# Nanobody mutants against ribosomal protein uL23

The target is large ribosomal subunit protein uL23 from Candidatus Gottesmanbacteria.

Target sequence: MLISPIVKKPLISEKSLLDAKLGIYTFIVDKRANKIEIAREIESLFKVNVTSIKTEIVKGKEKSVGKKRIKTRLADRKKARVRLKTGQSIELFEVGGK

Starting nanobody, numbered sequentially: EVQLLESGGGLVQPGGSLRLSCAASGFDFHRQLLSWVRQAPGKGPEWVSGIIPIFDVKYYADSVKGRFTISRDNSKNTLYLQMNSLRAEDTAVYYCAKSSLGSHGTADFQYRGQGTLVTVSS

Predicted structure:
């Protein structure tokens, strides 16, 4: 199966799951991708129409690593929040049902 | 329509390994959260692991992290669970299920197979 280089994974958090109930779907995406590229990939992956998209860079956290306890910073990530055309949904975020 | 068929269960000694398989059909395998759920005798269902096949994104319950590995073969619509370092408390009927991101843990797993029994006993 083809690997998607722009849309990496759904973002799973209490907020993103609540947002999904309101029709807003959140993904971790390639930091270098622009809104047009992200929306097109989501439309292709899930066969939907994106009506709005908002992106945000999330700064990486500092943590201590190794025996010397050297501080290091995790890579920044980009998240995208998308809204779909009325009547569409992404089943991945839905709780069961027929 | 939705069909999930688990296999690969059996009797194994503590510390042993077992690989479960789940053949899936009747739904879009690639764009779902697929899960392994287990149920020990007299207990409620416990979510074990999940995967989103199109992204190959994997999730594990704390109780199995480092011991179990979920995977899939997208060309065969098949889900796997490699179970290593098995313990008596892993004894259960294991089900594969079509899930959602909001439903793992104690959620209702309406779309699941008949299950395969794993018994860990000396």
């Amino acid at each position: 199966m083809l690997i998607s280089p722009i849309v990496k994974k759904p973002l799973i958090s209490e907020k993103s799951l609540l947002d999904a109930k309101l029709g807003i779907y959140t993904f971790i995406v390639d930091k270098r991708a622009n809104k047009i590229e992200i929306a097109r990939e989501i439309e292709s992956l899930f066969k939907v129409n994106v009506t709005s998209i908002k992106t945000e860079i999330v700064k990486g956290k500092e943590k201590s690593v190794g025996k010397k306890r050297i501080k290091t910073r995790l890579a920044d990530r980009k998240k995208a929040r998308v809204r779909l055309k009325t009547g569409q949904s992404i089943e991945l975020f839905e709780v069961g049902g027929k | 329509e939705v069909q999930l068929l688990e296999s690969g269960g059996g009797l194994v000694q503590p510390g042993g390994s077992l690989r479960l398989s789940c053949a899936a059909s009747g739904f879009d395998f690639h764009r779902q959260l697929l899960s392994w759920v287990r149920q020990a005798p007299g207990k409620g269902p416990e979510w074990v692991s999940g995967i989103i096949p199109i992204f190959d994104v994997k999730y594990y319950a704390d109780s199995v992290k480092g011991r179990f590995t979920i995977s899939r073969d997208n060309s065969k619509n098949t889900l796997y669970l490699q179970m290593n370092s098995l313990r008596a408390e892993d004894t259960a009927v294991y089900y594969c299920a079509k899930s959602s991101l909001g439903s793992h843990g104690t959620a209702d797993f309406q779309y699941r197979g008949q299950g395969t029994l794993v018994t860990v006993s000396s």

All structures and mutational effects are computational predictions, not measurements.

## CDR3 and the target's C-terminal region

When G102D is applied, predicted binding weakens sharply. The CDR3 glycine grazes target L17 and V95, whereas the mutant cannot be placed reliably. A charged side chain probably suits these hydrophobic neighbours poorly, and the starting design remains the current lead.

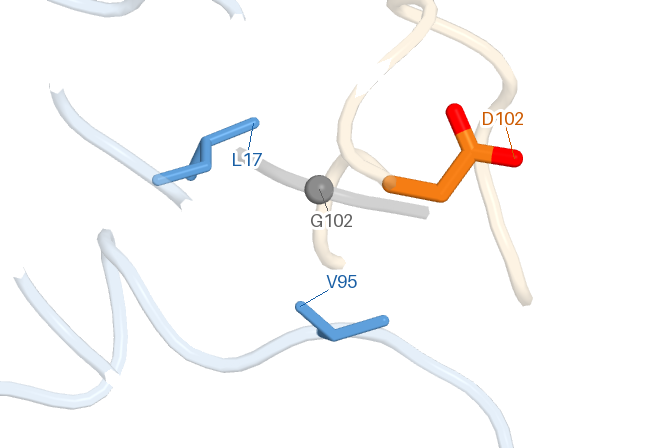
G102D near target L17 and V95, with the old side chain gray, the new one orange and target residues blue. The close-ups each come from a single predicted structure, whose polar contacts are dashed; only those that persist from model to model count as bonds in the text.

For binder K98Q, the predicted consequence for complex formation is a loss. This CDR3 lysine forms a salt bridge with target E91, which neutral glutamine cannot reproduce. The mutant's pose is uncertain, suggesting that the charge pair helps anchor the nanobody.

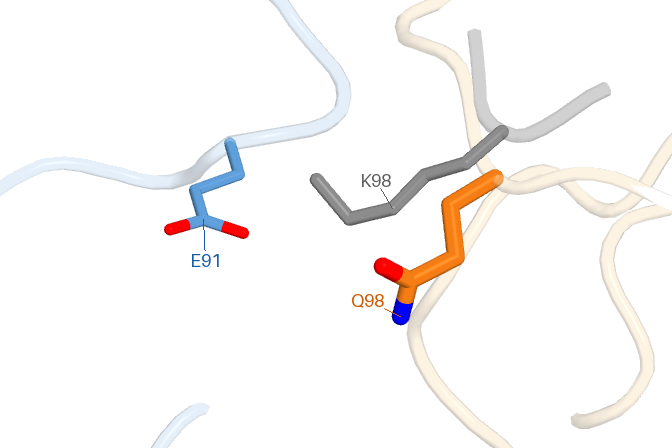
Binder K98Q beside target E91.

Q32S/L101F rates as a winner for predicted binding and becomes the current lead. In CDR1, serine gives up glutamine's hydrogen bond to target E91. In CDR3, phenylalanine keeps target I12 and L92, including the backbone hydrogen bond to L92, but loses P10 and F93. Binder Y59 also leaves target I12. These losses do not explain the gain, and neither mutation is tested alone here.

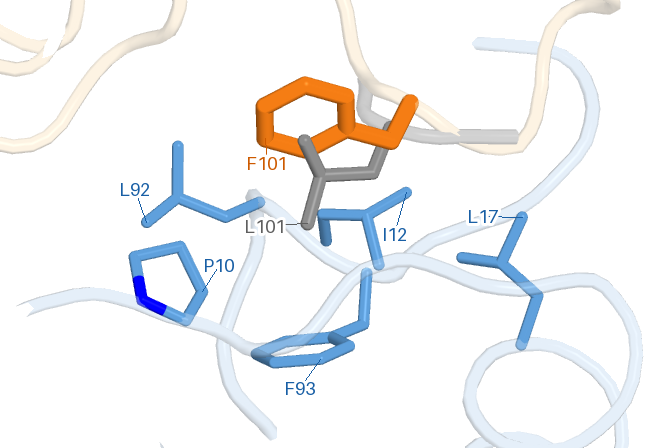
L101F among target P10, I12, L92 and F93.

The modelled affinity of G102Y appears lower than that of the current lead. Tyrosine rests against target L17, where glycine only skims L17, L92, E94 and V95. The ring may cost the loop room or flexibility that this contact cannot repay.

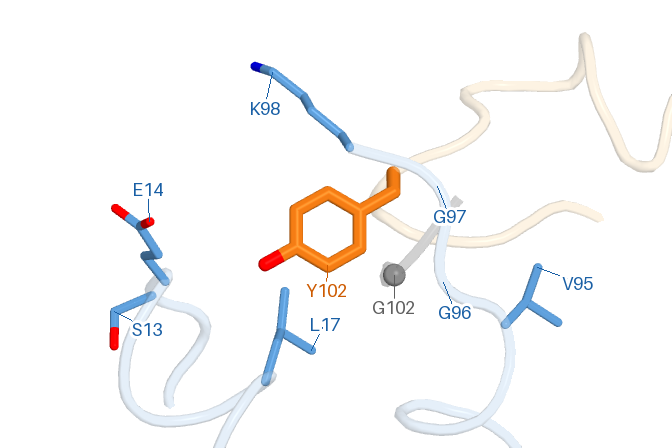
G102Y with target S13, E14, L17 and V95.

Following H104L/Q110L, the nanobody is expected to bind less tightly. In CDR3, L104 reaches target I12, whereas histidine has no stable partner, and L110 lies against target G97, which glutamine only brushes. The added packing does not account for the decline.

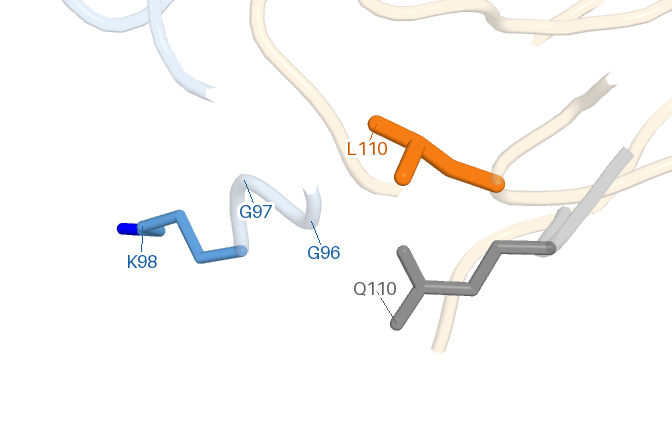
Q110L alongside target G96, G97 and K98.

Should the binder carry G102A/Q110D, its predicted affinity falls. Glancing contacts give way to packing of A102 against target V95 and D110 against target G96, while binder F101 gains target P10. Losing glycine's backbone freedom would fit the earlier results at 102, although the aspartate may contribute.

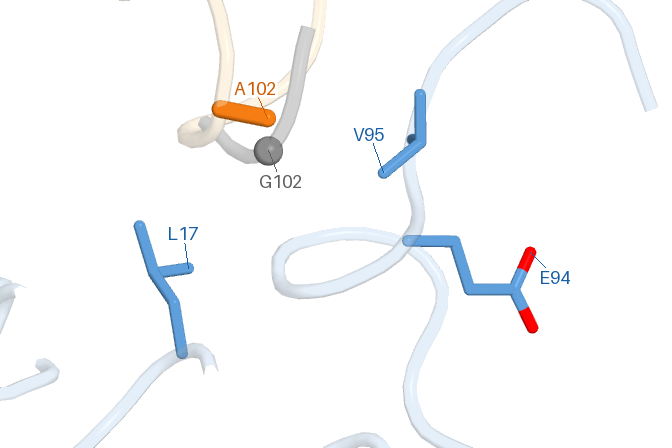
G102A near target L17, E94 and V95.

## CDR1 and the hydrophobic patch around target P10

With H30L/S32I applied, modelled binding strengthens, and this mutant becomes the current lead. Isoleucine lies against target E91, which serine scarcely reaches, perhaps using the glutamate's nonpolar stem. Neither histidine nor leucine at CDR1 position 30 engages the target steadily, but the gain cannot be assigned to either mutation alone.

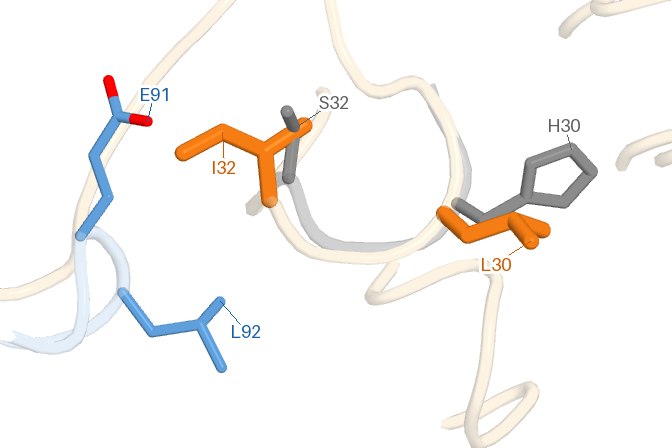
H30L and S32I with target E91 and L92.

The computed effect of F101L on complex formation is a gain, and the reversion is carried forward. Leucine recovers target P10 and F93 while keeping I12, L92 and the backbone hydrogen bond. Binder Y59 returns to target I12, and binder S100 leaves target L92. A branched aliphatic side chain seems to fit this patch better than a flat ring, suggesting that Q32S/L101F succeeds despite its phenylalanine.

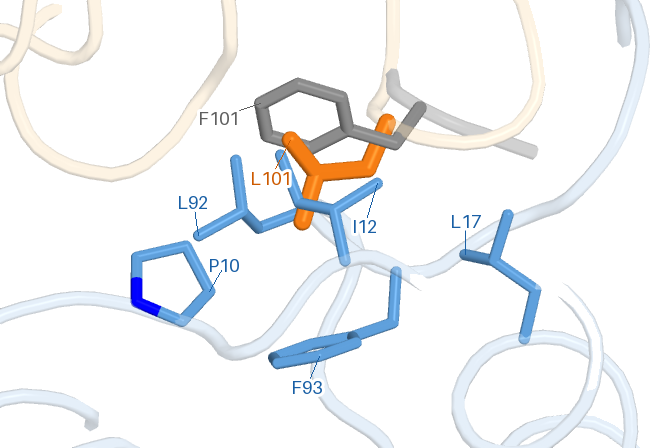
F101L among target P10, I12, L92 and F93.

F55Q counts as a heavy loss for predicted binding. The CDR2 phenylalanine spans target V7, K8, K9, P10, F27, L45 and F46, and with glutamine no dependable complex emerges. A polar amide presumably cannot replace a ring across this broad, largely nonpolar surface.

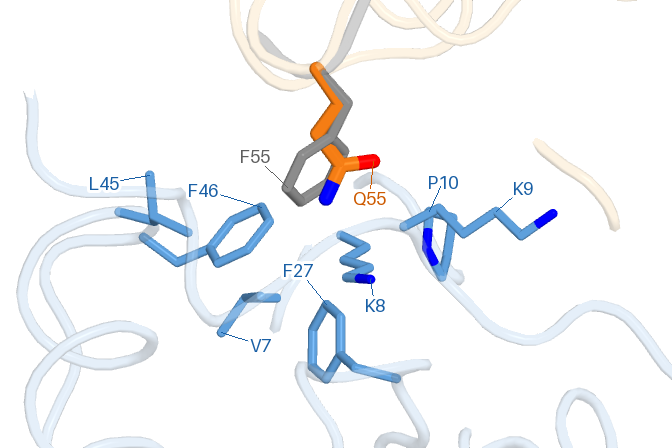
F55Q laid onto the earlier design's pose, with target V7 to P10, F27, L45 and F46.

Compared with the current lead, R31K/D108E seems to have far lower computed affinity. In CDR1, lysine preserves arginine's hydrogen bond to the target L45 backbone and its contact with F46. It also packs against L45, which binder F55 loses. CDR3 position 108 has no lasting contact either way. Disturbed F55 packing may matter, but these modest shifts do not fully explain so large a drop.

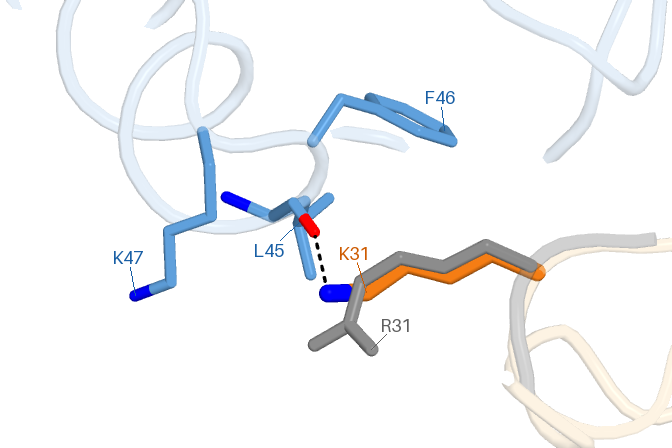
R31K beside target L45, F46 and K47.

After binder mutations I32A/K98H, predicted binding is much looser. Alanine loses isoleucine's packing against target E91, and histidine, shorter than lysine and mostly uncharged, loses the salt bridge to the same residue. Together with K98Q, this suggests a need for positive charge at binder position 98, though alanine may share the cost.

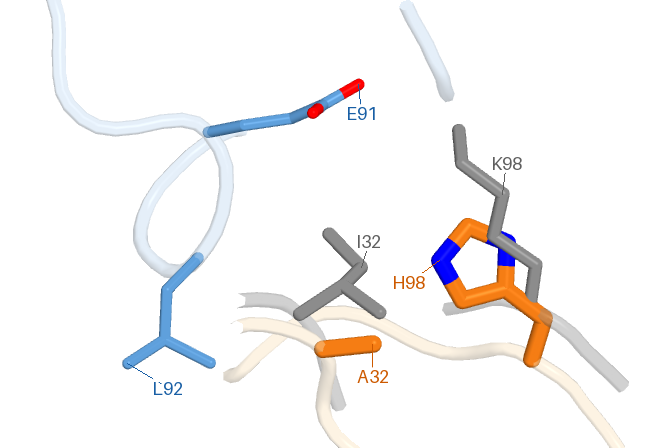
Binder I32A and K98H with target E91 and L92.

If the binder carries I32S/H104L, its expected affinity rises, making this mutant the current lead. Serine relinquishes target E91 and merely brushes L92, while L104 grazes target I12, where histidine has no steady contact. Binder V57 gains target K9, Y59 leaves target I12, and S100 loses its hydrogen bond and packing with target E94. The contacts offer no clear explanation, but packing from position 32 appears dispensable.

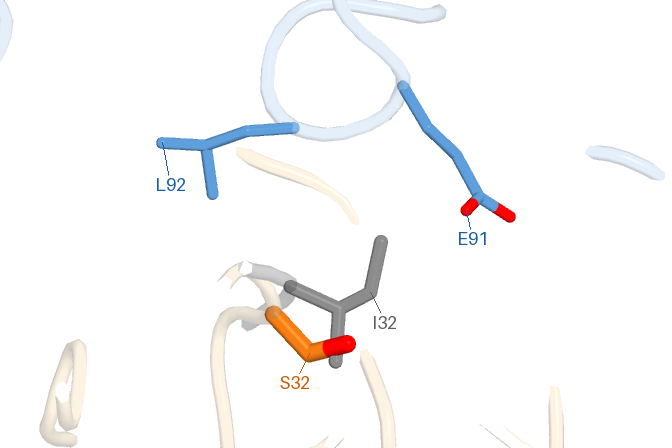
I32S near target E91 and L92.

## CDR2 and its neighbouring loops

When V57Q/L101Y is introduced, binding is predicted to weaken greatly. CDR2 position 57 keeps its contact with target K9. Tyrosine retains target I12 and makes a backbone hydrogen bond with L92, but forfeits leucine's packing against P10, L92 and F93. Binder R31 gains packing with target L45, and S100 a hydrogen bond to target E94. Poor aromatic fit at 101 is plausible, although not isolated here.

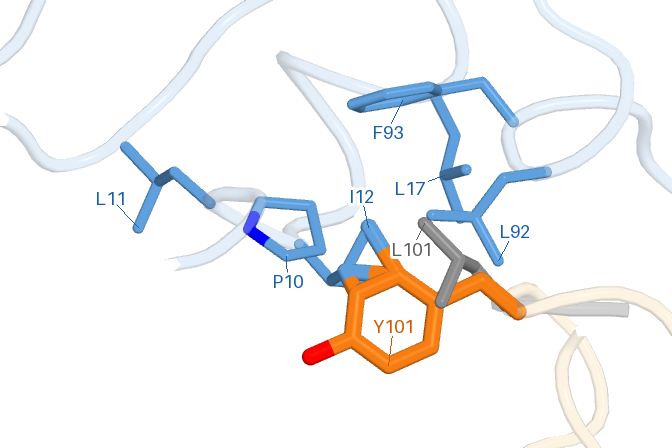
L101Y among target P10, I12, L92 and F93.

For I54W/L101F, the modelled consequence for complex formation is a large loss. Tryptophan in CDR2 meets target L45 as isoleucine does, while phenylalanine again sheds target P10 and F93, and binder F55 loses target F27. New hydrogen bonds from binder residues 100 to 102 to the backbone of target L92 and E94 apparently fail to compensate. Either larger ring could be responsible.

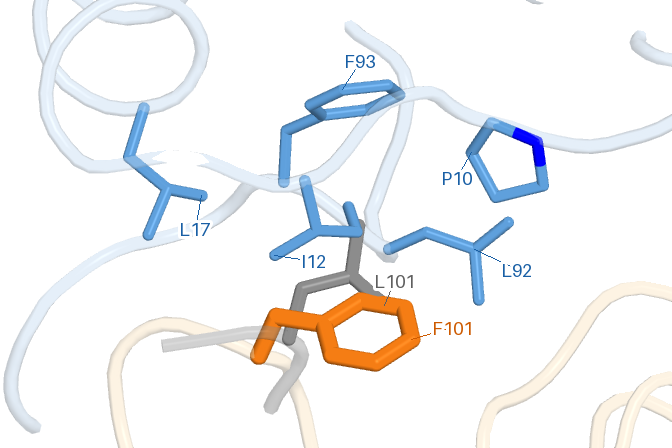
L101F with target P10, I12, L17, L92 and F93.

V57I/Q110D ranks as a loser for predicted binding. Isoleucine contacts target K9 just as valine does, and binder position 110 trades faint contact with target G96 and G97 for faint contact with target K98, without a salt bridge. These small changes leave the result unexplained.

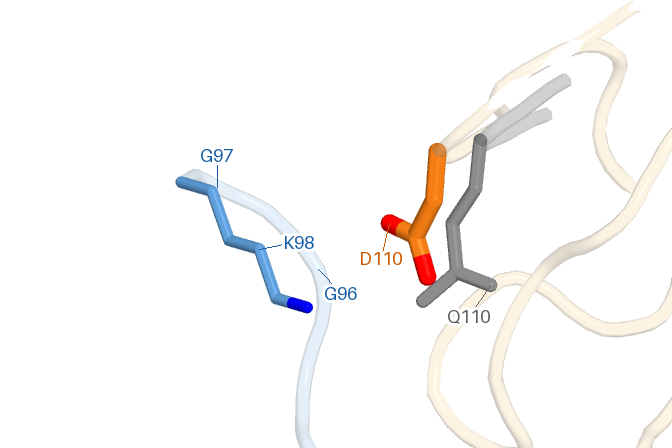
Q110D alongside target G96, G97 and K98.

The computed affinity of F55W/G102A appears lower than the current lead's. Tryptophan adds a hydrogen bond to the target V7 backbone but loses packing against V7 and L45, and alanine again meets target V95. Binder Y59 regains target I12 and binder S100 and L101 gain hydrogen bonds, while V57 leaves target K9. Since every mutant lacking G102 fares worse, tryptophan's own effect is uncertain.

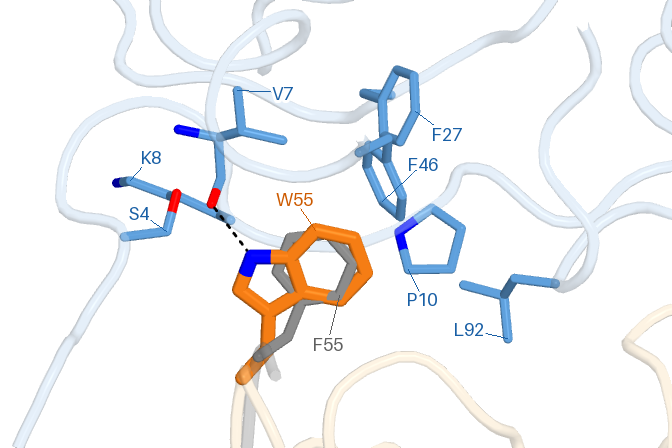
F55W with target V7, K8, P10, F27 and F46.

Should the binder carry R31S/S32R, its predicted affinity falls steeply. Serine keeps target F46 and removes a positive charge near K47, but loses the hydrogen bond to the L45 backbone. R32 forms a salt bridge with target E91, and binder Y59 and S100 regain target I12 and E94, respectively. The lost arginine may outweigh these gains, or the new one may sit poorly near binder K98, which also pairs with target E91.

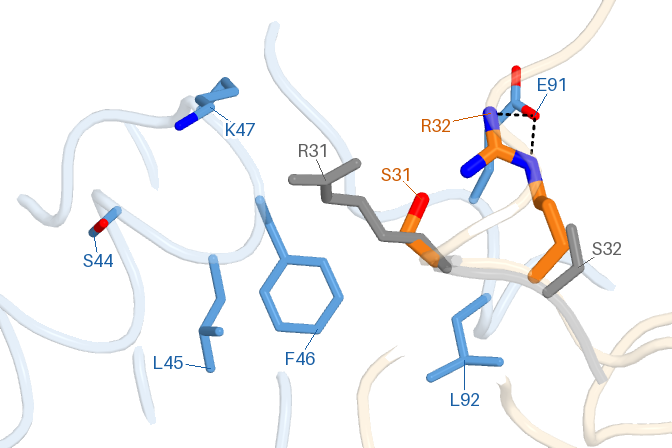
R31S and S32R with target L45, F46, K47 and E91.

## The interface as a whole

The best design carries H30L/Q32S/H104L relative to the start. It has a confidently modelled interface and is predicted to bind far better.

Final sequence: EVQLLESGGGLVQPGGSLRLSCAASGFDFLRSLLSWVRQAPGKGPEWVSGIIPIFDVKYYADSVKGRFTISRDNSKNTLYLQMNSLRAEDTAVYYCAKSSLGSLGTADFQYRGQGTLVTVSS

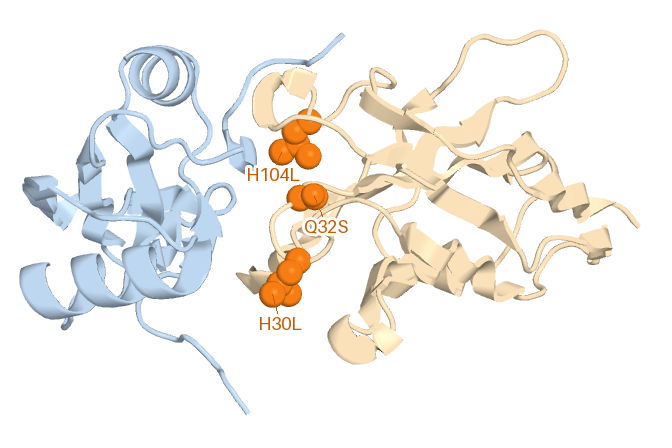
The final complex, with the target pale blue, the binder pale orange and side chains that differ from the start as orange spheres.

The predictions favor two hydrophobic anchors on the binder: phenylalanine at 55, covering target V7 to P10, F27, L45 and F46, and leucine at 101, fitting target P10, I12, L92 and F93. Aliphatic binder residues I52, I54 and V57 support them, and S100 rests against target V95. The favored polar contacts come from binder K98, paired with target E91, and binder R31, hydrogen bonded to the target L45 backbone, although R31 is only ever changed alongside another residue. Glycine is preferred at binder position 102, and serine suffices at 32. The leucines at 30 and 104 make little or no contact, and their individual contributions are unresolved.

The predictions disfavor a polar residue at binder position 55, aromatic rings at 101, loss of the positive charge at 98 and every side chain tried at 102. Extra hydrogen bonds or packing along the target's C-terminal tail do not reliably improve modelled binding, so preserving the fit of the anchors comes first.